# Changes to an antibody Fv at the arginine site of a BolA family protein

An arginine on a short helical stretch marked the site addressed here, on a BolA family transcriptional regulator from unclassified Qipengyuania. The binder was an antibody Fv. All structures and binding effects below were inferred by computation, and none was observed experimentally.

Target sequence: MPMAANDIVEAITSALPGAEVEMRDLAGDNDHWAAKVTAPQFAGKSRVQQHKMVYDALGGRMGGELHALQLTTQAPN

Starting design: VH: QVQLVQSGAELKKPGSSVKVSCKASGYTFTDSDMNWVKQAPGQGLEWIGRIDPGNGGTHYNQDFKDKATLTVDKSTNTAYMELSSLRSEDTAVYYCARQDQFKLGDWGQGTLVTVSS VL: DIQMTQSPSTLSASVGDRVTITCKASENIEKFLSWYQQKPGKAPKLLIYGASILQTGVPSRFSGSGSGTDFTLTISSLQPDDFATYYCGQILDEPLTFGQGTKVEVK

Predicted starting complex, target first:
């Protein structure tokens, strides 16, 4: 079942307090998303670890619905 | 349409150094870590390290900490790996590989570095 | 460091055979396991990531399974293009580490 953008943002920000999430609809279909996540919890972590924290926030689903999520992560300045 | 294009083969003498380039296109260079991998002749794959092009941050395999130096040039979307104090066991093909989420999906064509007397 | 052990080291097979290659991690790597194919003189090509997810453009005769420490790559019906060396690799923790490779060659 596809997740709405608002549901993705809520899941991430609930799991990573203080995270800022920028969403973009890749195909105009409310189904395929690019997310840019900036979170203080990413400081000192590799990109893989940062991505894992986001995927865990979304229920640990690397295939299926999350297969279509294009993810960029960074620590705050 | 992601492309990683590496510099050409190098023939070097022991004690010298070499700098291998990896020019990236087809994605936002600063959004993905760039990894470097060694493959000695007839051998498997050995991770050298990675660099975050956004902030220049690096992490090296301990076996390469005194051998390899990773840098980037954001203005040309190019990653570099310098190998110092070359020895015969440094003879290998060296690959750059883009990390995108949980995969190394995009690889350069490889650069053969040959070290001989 | 997480050690990756592949078996077998070499496998002789014929076109049409079902081929199975295994990979064992020294620590729990969840599903953060990739499979690569490499032909002589070429870069490794990603086949599977996340233990079981096919990379775009990879034929469906390739499949992966496993989680934790034990992983399997299966080629359901070997084709002439599949004679190559295969590597597993983990991407959970740095240093990234690879299995020693499995050469699939003509019987």

Numbering ran sequentially along each chain, without an antibody scheme. Initially, target Arg47 formed salt bridges with heavy-chain Asp33 and Asp52 and hydrogen bonds with the backbone of heavy-chain Thr30 and Asp31. CDR-H3 lay across target Val48 and His51, while light-chain Glu30 paired with target Lys52. Each variant was made from the current lead, the best design up to that point, beginning with the starting design.

## 1. Heavy-chain p.Gln99Phe + light-chain p.Ile53Lys

Heavy-chain Gln99 in CDR-H3 rested on target Val48, and light-chain Ile53 in CDR-L2 on target Met62 and Gly63. With both replaced, the predicted binding was looser than that of the current lead.

Phe99 met target Arg47 and Val48, but Lys53 found no stable partner. The binder shifted, and heavy-chain Gln101 left target His51 and Leu71. Either the bulky ring or the lost hydrophobic contact could have been responsible.

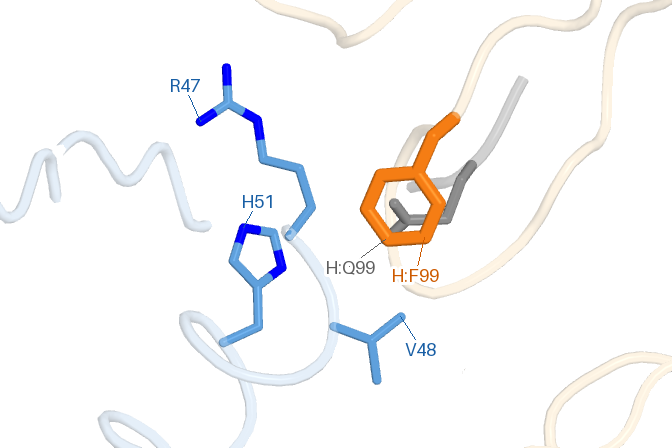
Heavy-chain p.Gln99Phe near target Arg47, Val48 and His51, with the old side chain gray, the new one orange and target residues blue. The close-ups each come from a single predicted structure, whose polar contacts are dashed; the text goes by what most predictions agree on, which may be fewer bonds.

## 2. Heavy-chain p.Gln99Asn

This change shortened the amide side chain lying against target Val48. Relative to the current lead, it was predicted to favor complex formation, and it was carried forward.

Asn99 only grazed Val48. Heavy-chain Gln101 exchanged target His51 for Gln70, and contacts with target Thr72 and Met62 lapsed. The contacts did not readily explain the gain, although a shorter residue may have eased crowding.

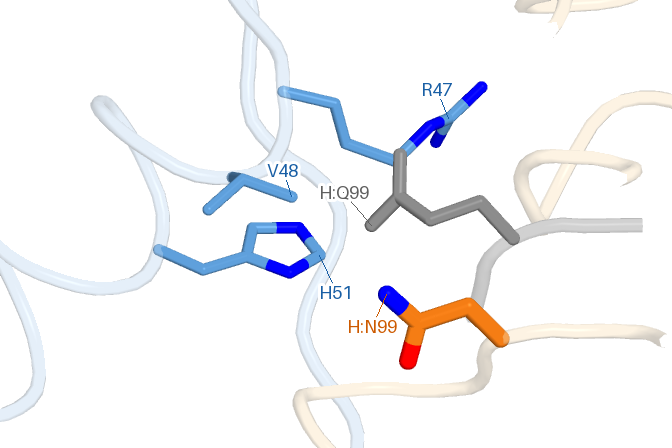
Heavy-chain p.Gln99Asn near target Arg47, Val48 and His51.

## 3. Heavy-chain p.Asp33Val + p.Arg50Leu

Heavy-chain Asp33 in CDR-H1 lay against target Arg47 in a salt bridge, while heavy-chain Arg50 in CDR-H2 brushed target Ser46. The variant was predicted to bind far more weakly than the current lead.

No reliable binding arrangement emerged. Valine cannot offset an arginine's charge, which made the lost salt bridge a plausible cause, but the two changes were not separated.

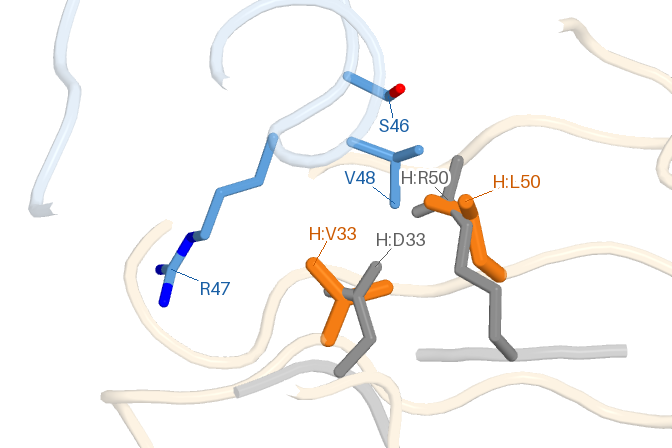
Heavy-chain p.Asp33Val + p.Arg50Leu near target Ser46, Arg47 and Val48.

## 4. Heavy-chain p.Asp52Asn

Heavy-chain Asp52 in CDR-H2 supplied another salt bridge to target Arg47. In predicted binding, its replacement made the binder inferior to the current lead.

Asn52 still hydrogen-bonded to Arg47. Because asparagine keeps nearly the same shape while removing the charge, the result suggested that the charge itself mattered.

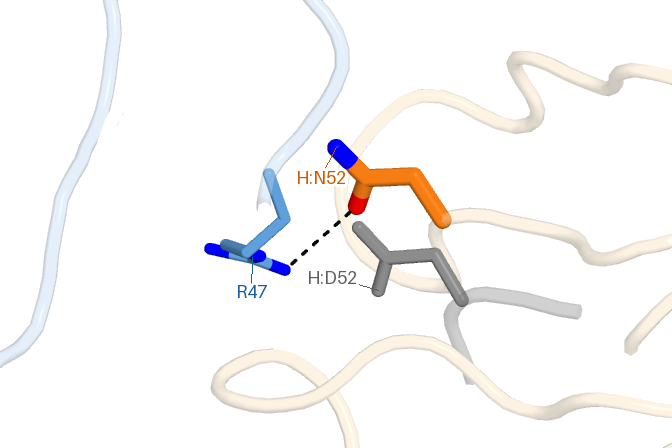
Heavy-chain p.Asp52Asn beside target Arg47.

## 5. Heavy-chain p.Gln101Gly + light-chain p.Ile53Lys

Heavy-chain Gln101 in CDR-H3 hydrogen-bonded to the backbone of target Leu69 and Leu71 and lay against Gln70 and Leu71. Light-chain Ile53 touched target Gly63. In this variant, the modelled hold on the target was stronger, and both changes entered the current lead.

The binder repositioned, with the Gly101 backbone bonding to target His51 and Lys53 lacking a lasting contact. Heavy-chain Asp33 and Arg50 gained hydrogen bonds to the backbone of target Arg47 and Gly44, respectively, and heavy-chain Asp31 regained target Thr72. Light-chain Glu30 also escaped the like charge of target Asp56. Removing a side chain may have allowed this better seating, though the pair alone could not establish that.

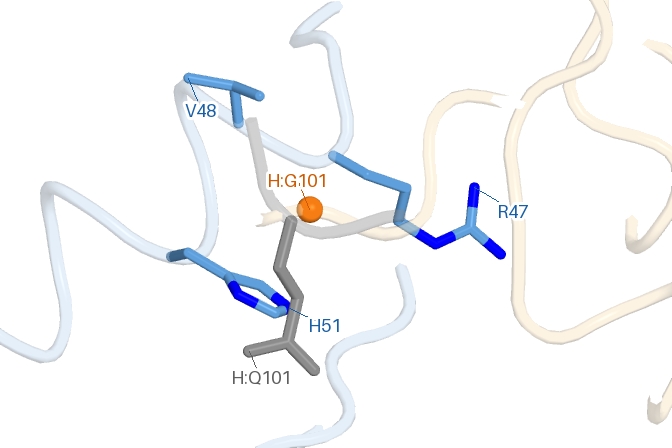
Heavy-chain p.Gln101Gly near target Arg47, Val48 and His51, with the old binder overlaid on the new pose.

## 6. Heavy-chain p.Asn99Tyr + p.Gly101His

Heavy-chain Asn99 skimmed target Ser46, Arg47 and Val48, and heavy-chain Gly101 bonded to target His51 through its backbone. Installing rings at both positions was predicted to harm binding.

Tyr99 contacted target Arg47 and Val48 and hydrogen-bonded to His51, while His101 bonded to the target Leu71 backbone. However, the binder moved and lost contacts with target Gly44 and Thr72. The added bulk apparently bought local interactions at the expense of the wider fit.

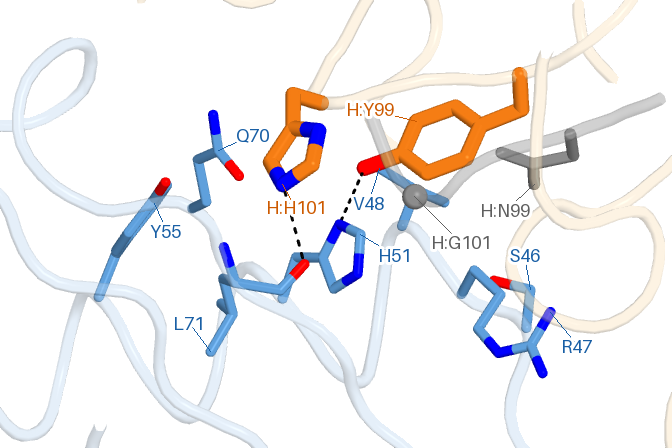
Heavy-chain p.Asn99Tyr + p.Gly101His near target Arg47, Val48, His51 and Leu71.

## 7. Heavy-chain p.Arg50Lys + light-chain p.Phe32Tyr

Heavy-chain Arg50 bonded to the target Gly44 backbone and rested on Ser46. Light-chain Phe32 in CDR-L1 covered target Val48 and Lys52. The pair of changes gave a looser predicted binder than the current lead.

Tyr32 kept the same partners, whereas Lys50 only approached target Lys45 and Ser46. Lysine may have lacked the reach and hydrogen-bonding geometry of arginine, although a cost from the tyrosine hydroxyl was not excluded.

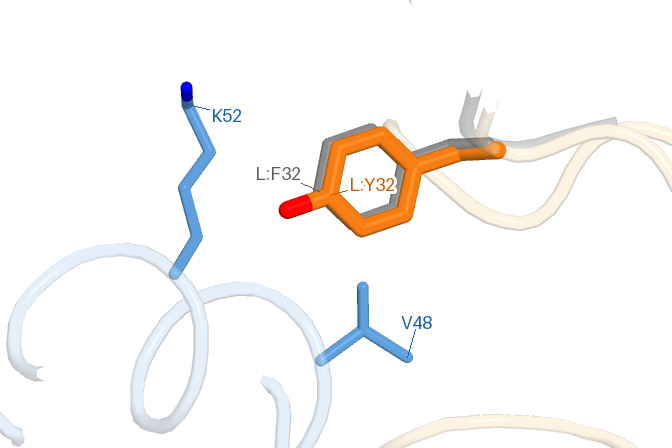
Light-chain p.Phe32Tyr near target Val48 and Lys52.

## 8. Heavy-chain p.Ser32Gln + p.Phe102Met

Heavy-chain Ser32 in CDR-H1 had marginal contact with target Arg47, and heavy-chain Phe102 in CDR-H3 leaned on target His51. Together, the changes left predicted complex formation essentially unaffected, and neither was retained.

Gln32 remained at the margin of Arg47, and Met102 grazed target Val48. The aromatic contact with His51 seemed dispensable, unless opposing effects had cancelled.

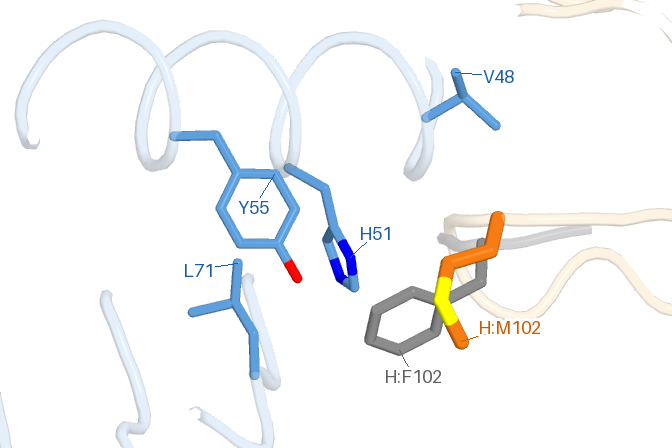
Heavy-chain p.Phe102Met near target Val48, His51, Tyr55 and Leu71.

## 9. Heavy-chain p.Asp33Lys + light-chain p.Glu94Ala

Heavy-chain Asp33 engaged both the charge and the backbone of target Arg47. Light-chain Glu94 in CDR-L3 sat loosely beside target Ser46 and Gln49. Compared with the current lead, the variant was computed to bind much more weakly.

The complex could not be modelled with confidence. Lysine would put a positive charge beside Arg47, and repulsion was a likely contributor, but losing Glu94 may also have mattered.

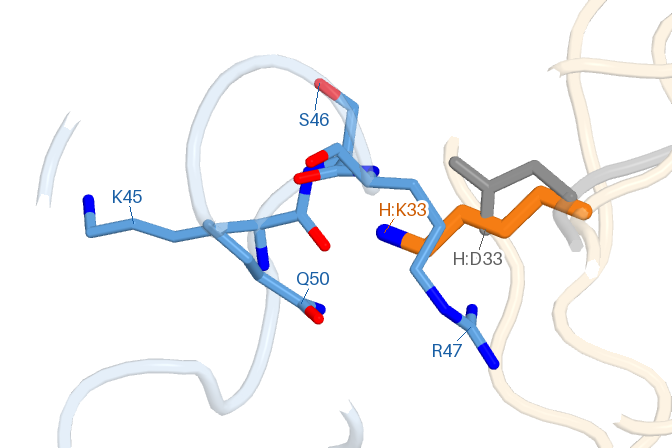
Heavy-chain p.Asp33Lys near target Lys45, Ser46, Arg47 and Gln50, with the variant overlaid on the earlier design's pose.

## 10. Heavy-chain p.Gly101Gln

This change restored glutamine where the heavy-chain Gly101 backbone bonded to target His51. It made the binder far inferior to the current lead in predicted binding.

Gln101 returned to target Leu69, Gln70 and Leu71. The binder shifted, surrendering Thr72 and the bonds to the Gly44 and Arg47 backbones gained in variant 5. Since light-chain Lys53 remained, this reversal pointed to glycine as the source of that earlier improvement.

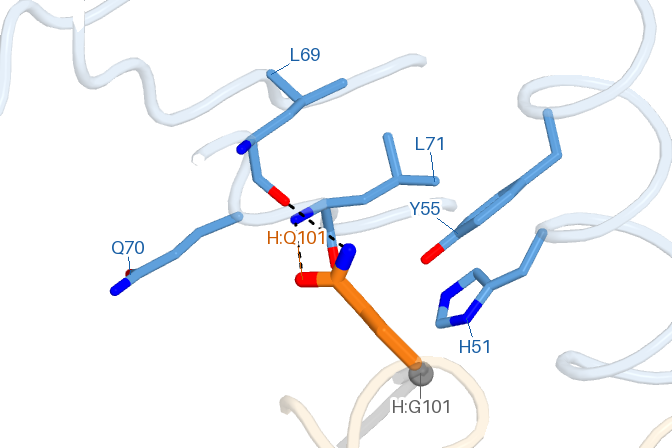
Heavy-chain p.Gly101Gln near target His51, Leu69, Gln70 and Leu71, with the old binder overlaid on the new pose.

## 11. Heavy-chain p.Asn99Phe

Heavy-chain Asn99, lightly touching target Ser46, Arg47 and Val48, was exchanged for an aromatic residue. The predicted hold on the target was much weaker.

Phe99 pressed against Arg47 and Val48, and the binder moved. The backbones of heavy-chain Thr30 and Asp31 released Arg47, while heavy-chain Arg50 came close to its like charge. New bonds to target Ser46 and Gln74 evidently did not compensate. As with the earlier rings here, bulk seemed to disturb the fit.

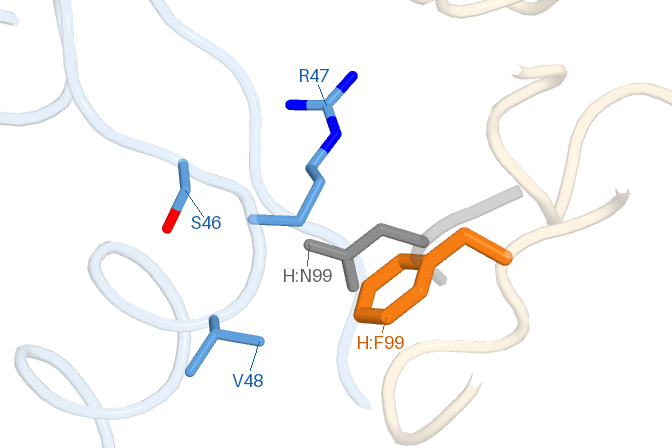
Heavy-chain p.Asn99Phe near target Ser46, Arg47 and Val48.

## 12. Heavy-chain p.Thr30Ser + light-chain p.Ile91Val

Heavy-chain Thr30 in CDR-H1 bonded to target Arg47 through its backbone, and light-chain Ile91 in CDR-L3 sat against target Val48. Trimming both was predicted to be very harmful to binding.

Ser30 preserved the backbone bond, but Val91 scarcely reached Val48. In the shifted complex, light-chain Phe32 also left Val48, and heavy-chain Asp33 lost its salt bridge. Poorer hydrophobic cover of Val48 was a plausible cause, though neither change was tested alone.

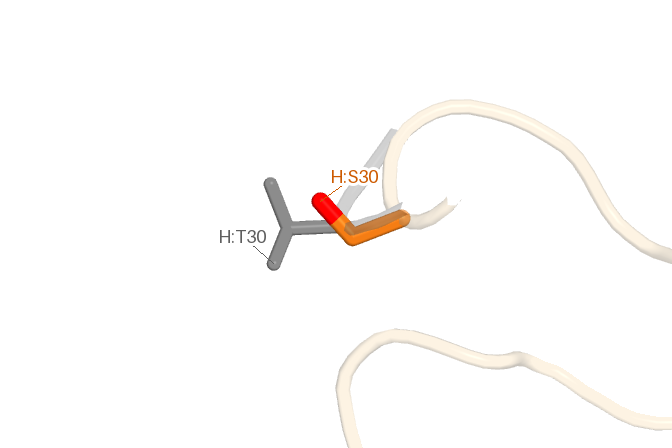
Heavy-chain p.Thr30Ser, with no target residue close enough to be drawn.

## 13. Heavy-chain p.Asp31Asn + p.Arg50Thr

Heavy-chain Asp31 in CDR-H1 paired with target Lys36, touched Thr72 and bonded to Arg47 through its backbone. Heavy-chain Arg50 held target Gly44 and Ser46. The resulting design was a far looser predicted binder than the current lead.

Asn31 kept only faint contact with Arg47 and Thr72, and Thr50 had no consistent partner. The light chain slipped off target Val48. Removing polar anchors on both flanks of Arg47 probably unseated the binder.

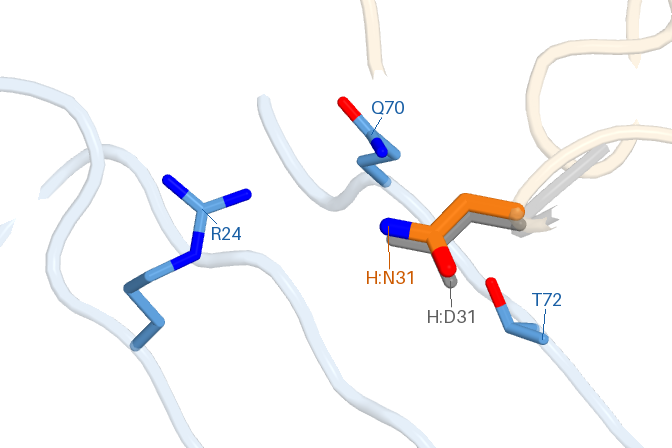
Heavy-chain p.Asp31Asn near target Arg24, Gln70 and Thr72, with the old binder overlaid on the new pose.

## 14. Heavy-chain p.Gly101Lys

A long, charged side chain was added to heavy-chain Gly101, whose backbone bonded to target His51. This was predicted to strongly disfavor complex formation.

Lys101 lay against His51 without that bond. Heavy-chain Asp33 lost its salt bridge to target Arg47, and light-chain Phe32 lost target Val48. Given the similar result with neutral glutamine, size seemed a better explanation than charge alone.

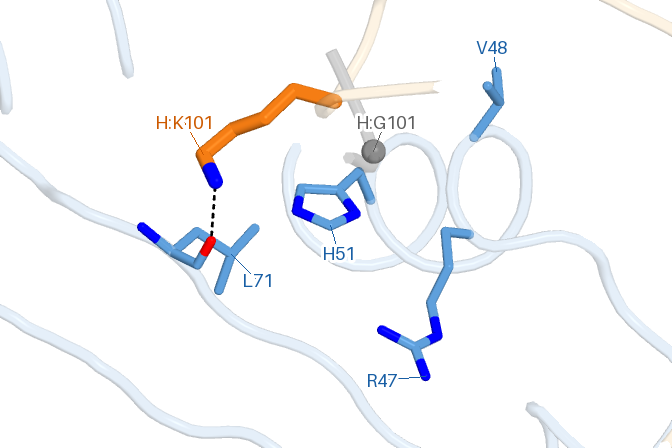
Heavy-chain p.Gly101Lys near target Arg47, Val48, His51 and Leu71.

## 15. Light-chain p.Glu94His

Light-chain Glu94 made only glancing contact with target Ser46 and Gln49. The histidine variant was predicted to bind far more weakly than the current lead.

His94 made the same slight contacts, but heavy-chain Arg50 lost target Gly44 and heavy-chain Asp31 lost target Thr72. Local contacts did not explain so large an effect. The acid may have complemented the positively charged site from a distance.

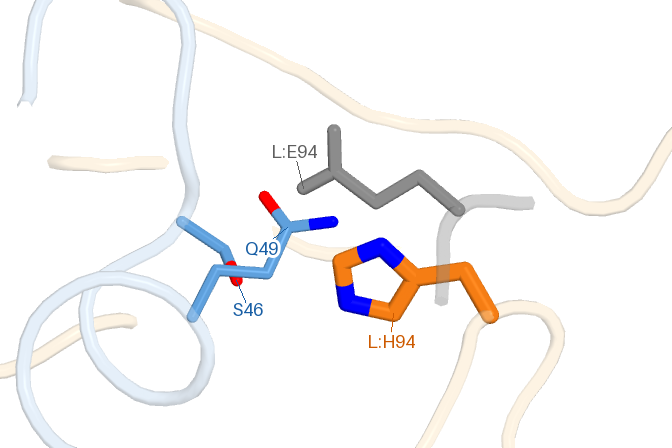
Light-chain p.Glu94His near target Ser46 and Gln49.

## 16. Heavy-chain p.Ser32Leu

Heavy-chain Ser32 only brushed target Arg47, from between Asp31 and Asp33 of the same loop. Leucine there made the binder far inferior to the current lead in computed binding.

No dependable complex was obtained. Since glutamine had been tolerated in variant 8, size alone was an unlikely cause. A branched, hydrophobic residue may have distorted this polar loop.

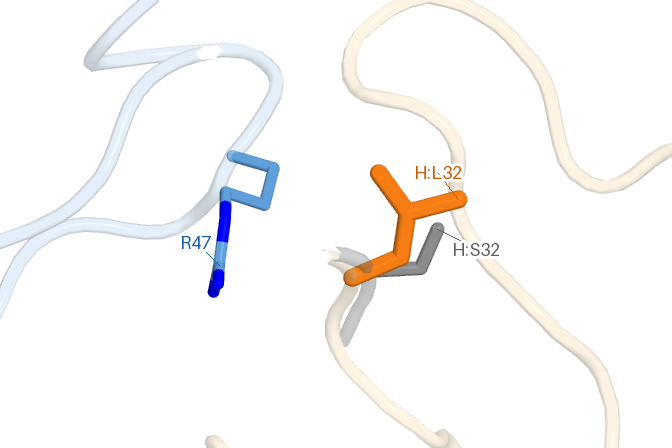
Heavy-chain p.Ser32Leu near target Arg47, with the variant overlaid on the earlier design's pose.

## 17. Heavy-chain p.Phe102Met + light-chain p.Asp93Val

Heavy-chain Phe102 rested on target His51, and light-chain Asp93 in CDR-L3 grazed target Gln49. The variant's predicted hold on the target was stronger, and it became the current lead.

Met102 lightly touched target Val48 and His51, while Val93 stayed at the edge of Gln49. These contacts did not account for the gain. The neutral result with Met102 in variant 8 hinted at a role for Val93, but neither change was isolated.

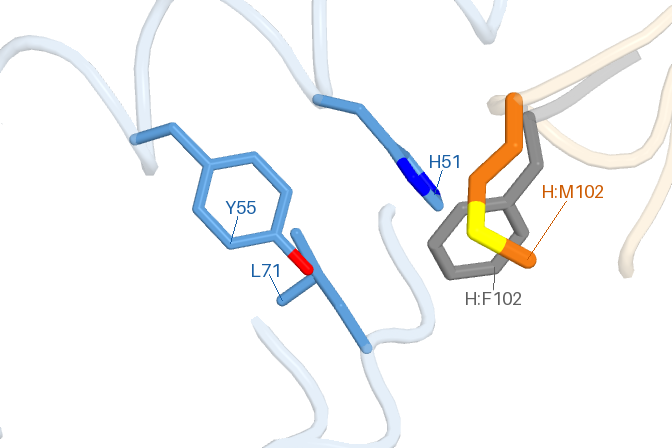
Heavy-chain p.Phe102Met near target His51, Tyr55 and Leu71.

## 18. Heavy-chain p.Asn99Ser + p.Gly101Leu

Heavy-chain Asn99 and Gly101 now both skimmed target Arg47 and Val48, with Gly101 also near His51. Replacing them was predicted to be very harmful to binding.

Ser99 hardly met Val48. Leu101 bonded to His51 through its backbone and lay against His51 and target Tyr55, yet the salt bridges from heavy-chain Asp31 and Asp33 were lost. This fitted the other results for side chains at position 101, although Ser99 may have contributed.

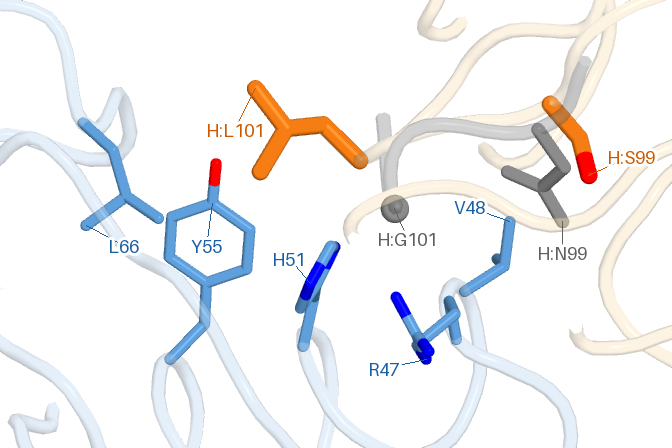
Heavy-chain p.Asn99Ser + p.Gly101Leu near target Arg47, Val48, His51 and Tyr55.

## Final design and requirements of the site

Variant 17 was the best overall, carrying heavy-chain p.Gln99Asn + p.Gln101Gly + p.Phe102Met and light-chain p.Ile53Lys + p.Asp93Val. Its interface was modelled with confidence, and its predicted binding was far better than that of the starting design.

Final sequence: VH: QVQLVQSGAELKKPGSSVKVSCKASGYTFTDSDMNWVKQAPGQGLEWIGRIDPGNGGTHYNQDFKDKATLTVDKSTNTAYMELSSLRSEDTAVYYCARNDGMKLGDWGQGTLVTVSS VL: DIQMTQSPSTLSASVGDRVTITCKASENIEKFLSWYQQKPGKAPKLLIYGASKLQTGVPSRFSGSGSGTDFTLTISSLQPDDFATYYCGQILVEPLTFGQGTKVEVK

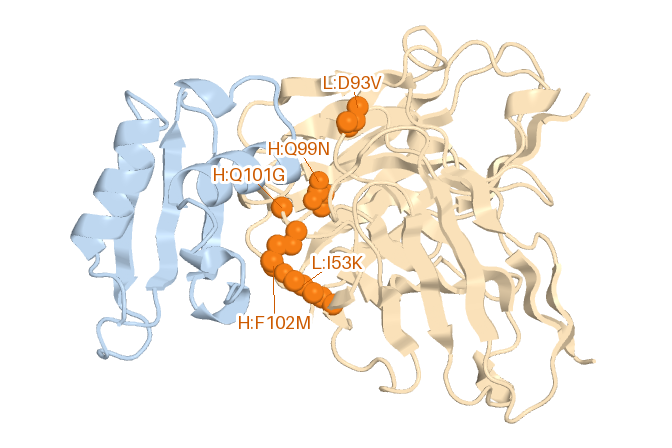
The final complex, with the target pale blue, the binder pale orange and side chains differing from the start shown as orange spheres.

The predictions favored an acidic cradle for target Arg47, built from heavy-chain Asp33 and Asp52 and the backbone of heavy-chain Thr30 and Asp31. On its flanks, they favored heavy-chain Asp31 against target Lys36 and an arginine at heavy-chain position 50 reaching the target Gly44 backbone, although both were changed only in pairs. Target Val48 was covered by hydrophobic light-chain Phe32 and Ile91. Light-chain Glu30 paired with target Lys52, and light-chain Leu92 lay against that lysine while bonding to target Gln49 through its backbone.

In CDR-H3, the predictions favored a compact asparagine at position 99 and glycine at 101. They disfavored rings at 99, every side chain tried at 101, removal of the acids around target Arg47, leucine at heavy-chain position 32 and histidine in place of light-chain Glu94. Added CDR-H3 contacts were repeatedly a poor trade when they disturbed the polar network around the target's arginine.